The target is a HicB family antitoxin from a type II toxin-antitoxin system of Chloroflexota, possibly a single domain of the protein. Its binding site combines strands bearing small hydrophobic and charged residues, proline-rich loops, and a helical region with exposed nonpolar side chains.

Target sequence: MELEDYLAVPYVLAFETVQLPDGRWVRRAEYPELPGCYADAESAVEALDRLEVEQVRYLQERLARGEPIPVPRPPLPGRALGAQRLAFARWLVKEGKLSEQLAES

The starting design is an 87-residue minibinder: GKYKVKVKKVPVPDTPEIKEYKKRFEEKRKKLSKEEIEKIEKNHEEYAYAFGKFLLSKGIKLVDSGSAYFSVLGVTQEFKVEIIEEN

Folding the sequences together gives this model.
Amino acid sequence: MELEDYLAVPYVLAFETVQLPDGRWVRRAEYPELPGCYADAESAVEALDRLEVEQVRYLQERLARGEPIPVPRPPLPGRALGAQRLAFARWLVKEGKLSEQLAES
Amino acid sequence: GKYKVKVKKVPVPDTPEIKEYKKRFEEKRKKLSKEEIEKIEKNHEEYAYAFGKFLLSKGIKLVDSGSAYFSVLGVTQEFKVEIIEEN
């Protein structure tokens, strides 16, 4: 599988609120099925933007080193679907839907 | 033809990675009431429907549009999202 194929895998997308060692609370966007693939930011939208960049970096590094990359399910058909999952997640955050769930943590 | 969105809940593979993720939230998740867990699960199902409608708004009309995956506080659910042409 190439980078593009991994980017089309519908990995579980998780959101959480994390307390940093300095006591600040931040938003974390994460792909738990890709261990260590996460991004933190003050806002959930920013965390999603950073996660998109981090996923590419994470996969490129693993591929370059020949390290195993989990594939818990096959890549989606039609490459537009992968990109649309993140666009949809951003839309959910902007509509206040996903932030309501995070506020309850 | 007219299109509609169907959503089916499917089992999430319980990989070591998912198990470890869930463990980080085990104590917080145990404090949740049954009603709170059901609300999170209902929200995830609503998001899966919304995803199908979002895809339709972008002109993506696949017979099987793939999967929608969500997790909050270790409450992890996967839905198969289908866009079906009605005739």

Nothing here is measured: the structures are predictions, and every verdict on binding is inferred from them. Each trial modifies the current lead, which at first is the starting design.

What happens with A68->I, in the binder's second strand? Predicted binding is about the same. The alanine has no steady partner, while the longer, branched isoleucine reaches the target's F88. That added hydrophobic contact brings no evident benefit in this design, and the replacement is not kept.

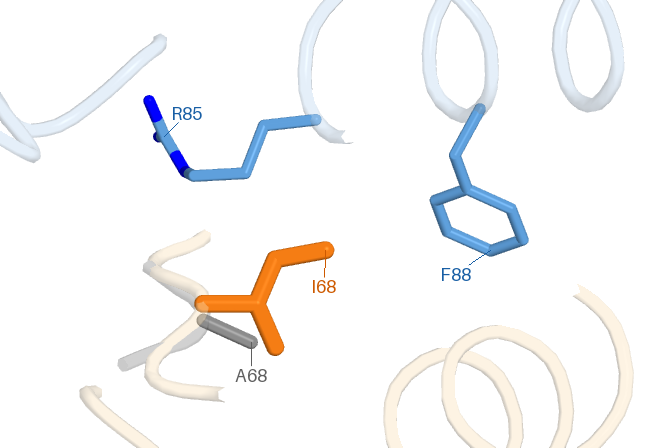
A68->I near target R85 and F88, with the old side chain gray, the new one orange and target residues blue. Each close-up shows one of several predicted models, with close polar atoms joined by dashes; the discussion ignores those that don't recur across predictions.

How does the pair S67->Y + A68->I fare on the same strand? It too is level with the current lead and is set aside. The serine lightly brushes target P10, L76 and R85, whereas both new side chains only graze R85. Binder S71 also loses its contact with target A14, so the extra bulk builds no firmer interface.

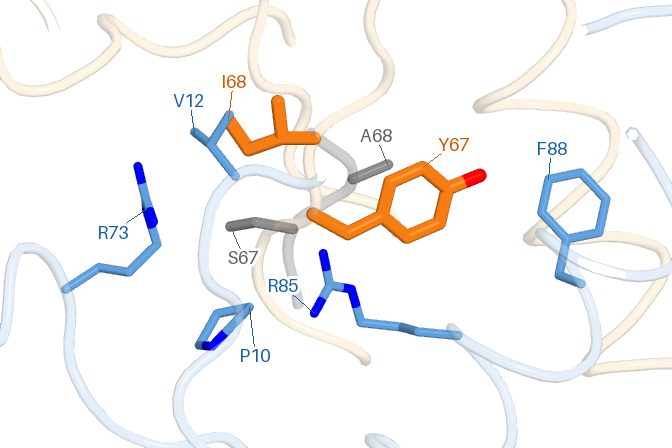
S67->Y + A68->I with target P10, V12, R73, R85 and F88.

What about I18->K + K58->A, one replacement in each of the binder's first two helices? The result is a large predicted loss. In the current lead, I18 rests against target E33 and K58 skims target Q84. The variant cannot be placed reliably on the target, so its contacts are unknown, and neither replacement can take the blame alone.

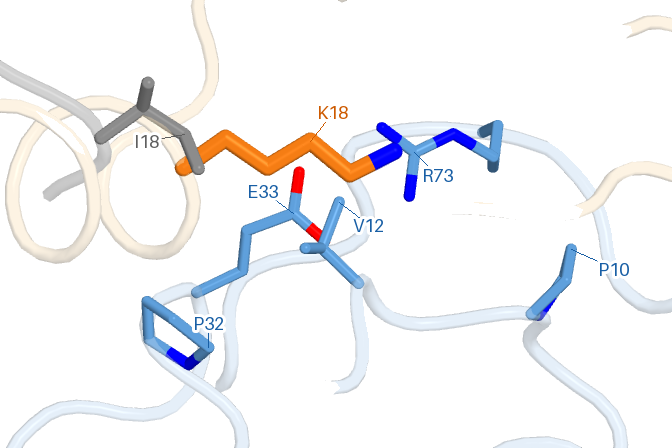
I18->K, laid onto the earlier design's pose, with target P10, V12, P32, E33 and R73.

What does F25->K do in the first helix? By the model, the design is about as likely to bind as before. The phenylalanine lies against target E16, and the lysine forms a salt bridge with that glutamate, as binder K28 now does too. Ring packing and charge pairing seem to serve about equally here, and F25 stays.

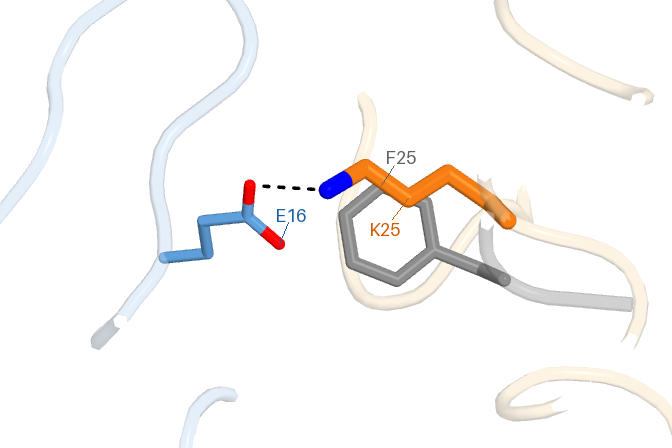
F25->K beside target E16.

One turn back along that helix, what follows from Y21->F? Predicted binding is reduced. The tyrosine sits against target A14 and P32, but with phenylalanine the binder's position becomes uncertain. Only a hydroxyl has been removed, which suggests that this polar tip matters, although the contacts show no hydrogen bond to explain why.

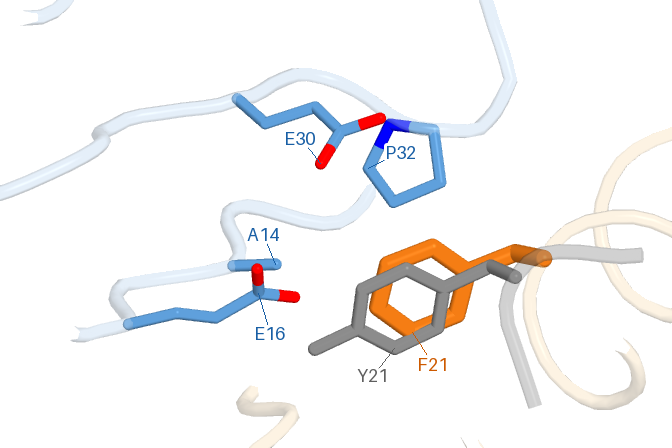
Y21->F among target A14, E16, E30 and P32.

In the second helix, how does Y47->A turn out? It is inferior by the score. The tyrosine contacts target L92, K97 and Q101, and hydrogen-bonds to Q101 and the backbone of K97. Alanine has neither the reach nor the hydroxyl for these interactions, which probably explains why no dependable binding arrangement emerges.

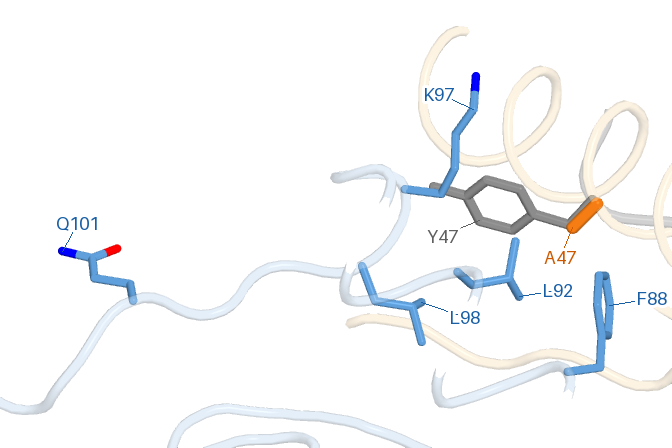
Y47->A with target F88, L92, K97, L98 and Q101.

What is the effect of R24->H, back in the first helix? The model finds this design less likely to bind. The arginine forms a salt bridge with target E30 while lying near the like charge of target R28. Histidine is shorter and mostly neutral, and the variant has no trustworthy placement. The salt bridge may therefore be worth more than the nearby repulsion costs.

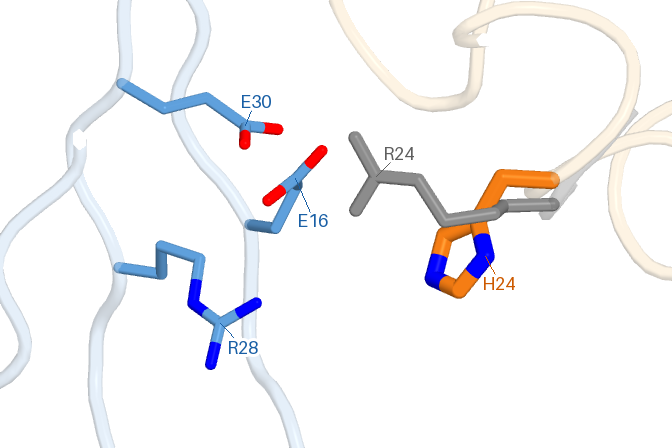
R24->H near target E16, R28 and E30.

And K58->M, on its own in the second helix? This gives a predicted loss, so the starting design remains the current lead. The lysine has only a glancing contact with target Q84, and the methionine variant cannot be positioned with confidence. Both variants lacking this lysine do worse, so its charge may matter, but the contacts do not explain the result.

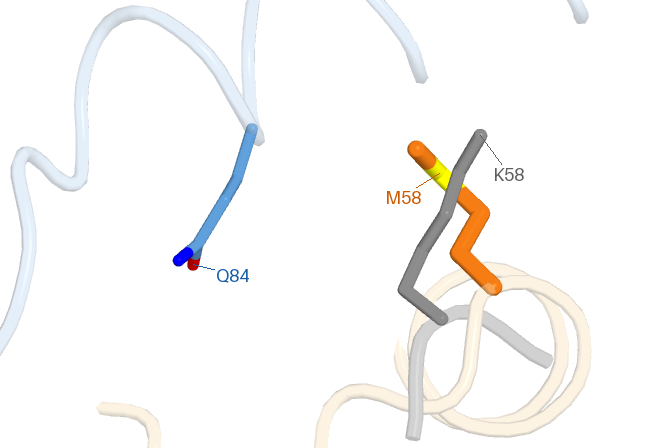
K58->M beside target Q84.

What comes of I60->W + Y69->A, in a binder loop and the second strand respectively? Predicted binding is greatly improved, and this becomes the current lead. I60 meets target L81 and Q84, whereas the tryptophan has no steady partner. Y69 lies across target P10, V12 and R73; the alanine keeps V12 and gains a backbone-to-backbone hydrogen bond with target L13. Elsewhere, binder E17 reaches target P70 and binder I18 leaves target E33.

A small side chain plausibly lets the binder's strand come close enough to pair with the target's. The two replacements arrive together, however, so the credit cannot be assigned to either.

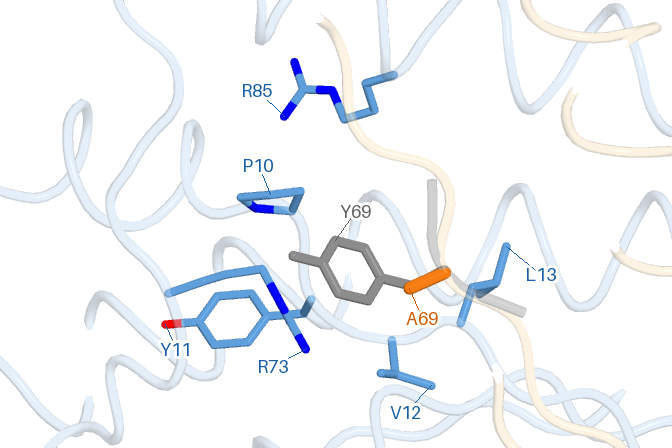
Y69->A with target P10, Y11, V12, L13, R73 and R85.

How does this design respond to A50->L in the second helix? There is a predicted gain, and the leucine is carried forward. Alanine only grazes target W91, while leucine settles against target F88 and K97, and binder E46 gains a salt bridge to that lysine. The larger nonpolar side chain probably fills space between the helical surfaces that a methyl group leaves open.

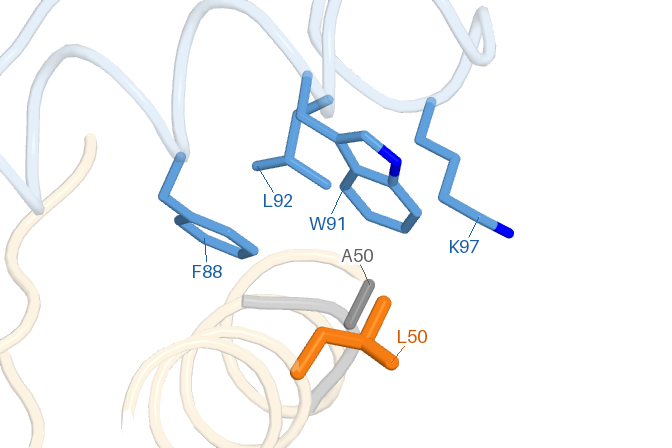
A50->L among target F88, W91, L92 and K97.

Where does S67->Y, now made singly, leave the design? Predicted binding is essentially unchanged, and the serine stays. In the current lead it contacts target P10; tyrosine keeps that contact and adds target L76. The target's loops appear to have room for a ring without rewarding it.

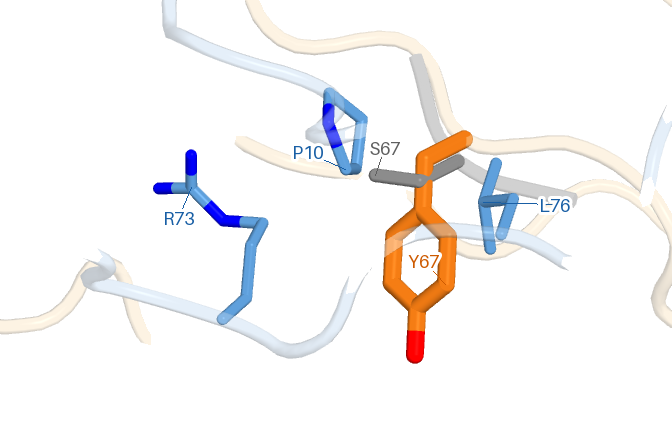
S67->Y near target P10, R73 and L76.

What should we expect from Y21->V? This design is far less likely to bind, by the model. The tyrosine now spans target A14, E30 and P32, and valine reaches only P32. New contacts from binder I18 to target V12 and binder W60 to target A80 do not compensate. A short, branched side chain seems unable to cover this patch.

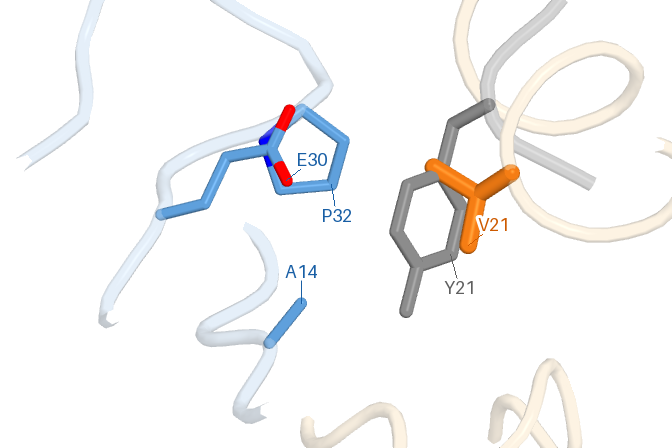
Y21->V with target A14, E30 and P32.

In the second strand, what does F70->H bring? The two designs are comparable by the score, and F70 is retained. Phenylalanine contacts target F88, whereas histidine meets target L13 instead. Binder F54 picks up target W91, and the salt bridge from binder E46 to target K97 disappears. These exchanges may roughly cancel.

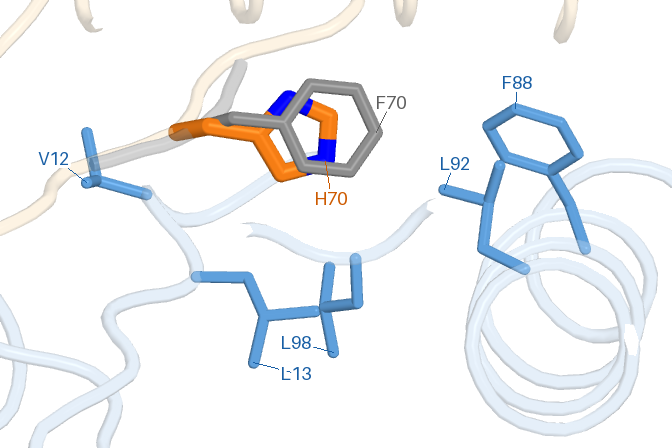
F70->H among target V12, L13, F88, L92 and L98.

How do the two helices take Y21->I + L50->Y? Predicted binding is reduced. Like valine, isoleucine holds target P32 but gives up A14 and E30. Tyrosine at binder position 50 keeps target F88 but loses K97, and binder E46 loses its salt bridge. The outcome fits a need for tyrosine at position 21, though this trial cannot separate the two effects.

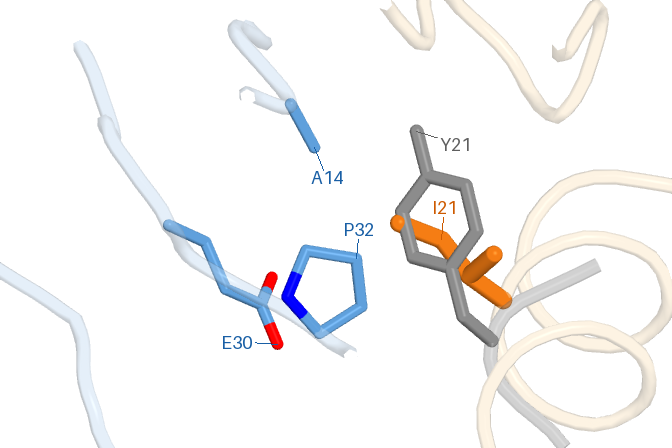
Y21->I with target A14, E30 and P32.

What about F51->V, in the second helix? There is no clear predicted gain or loss, so the current lead stands. Phenylalanine contacts target Q84, R85 and F88, while valine contacts A83, Q84 and A87. Binder N43 and Y47 gain target W91, Y47 lets go of target K97, and binder L50 trades target F88 for A87. The helix seems to find another, similarly acceptable fit.

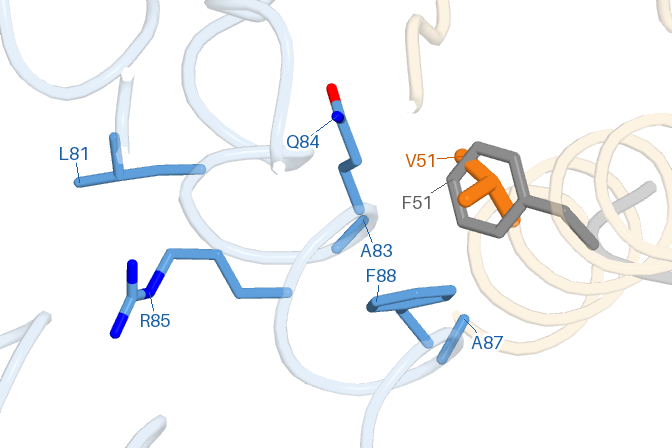
F51->V with target L81, A83, Q84, R85, A87 and F88.

What does A68->I do in a binder carrying L50, W60 and A69? It is superior by the score and is kept. Where alanine has no steady contact, isoleucine nestles against target R85 and F88. Binder W60 gains target A80 and binder F70 gains target L98, although binder E46 loses its salt bridge. The same replacement is neutral in the starting design, so its value appears to depend on its surroundings, perhaps on the strand pairing next door at A69.

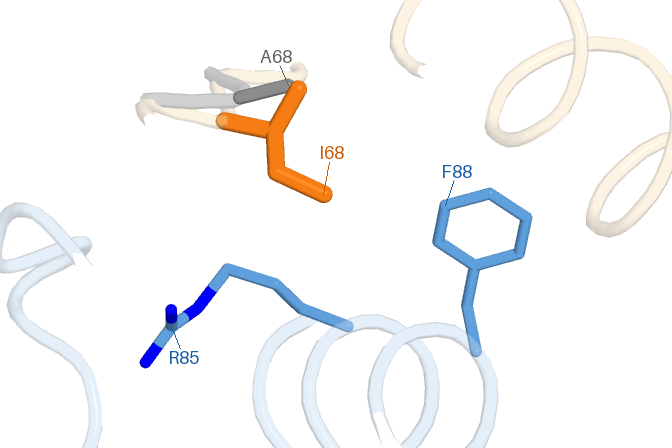
A68->I beside target R85 and F88.

The best design overall carries A50->L + I60->W + A68->I + Y69->A, and the model finds it far more likely to bind than the start.

Its sequence is: GKYKVKVKKVPVPDTPEIKEYKKRFEEKRKKLSKEEIEKIEKNHEEYAYLFGKFLLSKGWKLVDSGSIAFSVLGVTQEFKVEIIEEN

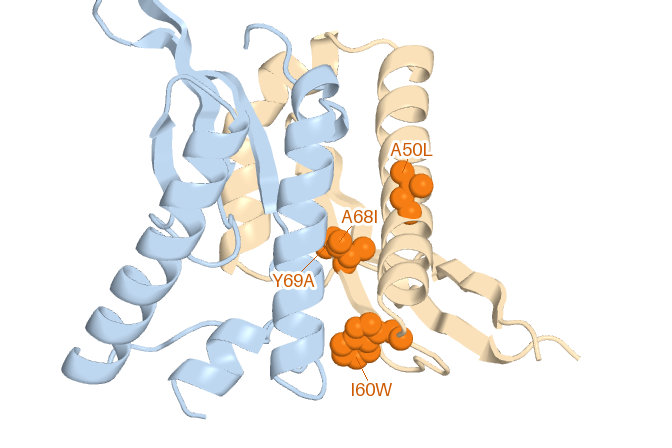
The whole final complex, with the target pale blue, the binder pale orange and side chains that differ from the start as orange spheres.

What, then, does this target want from a binder? The predictions favor a strand that pairs with the target's own, with binder A69 and S71 making backbone hydrogen bonds along target L13 and F15. A small residue at 69 and a branched hydrophobic one at 68 suit this arrangement, bearing in mind that A69 enters only together with W60.

Against the target's helical region around F88, they favor broad nonpolar coverage: leucine at binder position 50, supported by F51, F54, L55, W60 and F70, and a tyrosine at 47 that also hydrogen-bonds to the backbone of target K97. On the binder's first helix, they favor tyrosine at 21 to span target A14, E30 and P32, and arginine at 24 to pair with target E16 and E30.

The changes to avoid in the binder, by these predictions, are shrinking Y21 or removing its hydroxyl, cutting Y47 down to alanine, and giving up the positive side chains at 24 and 58. Positions 25, 51, 67 and 70 tolerate the alternatives tried, with no predicted benefit from them.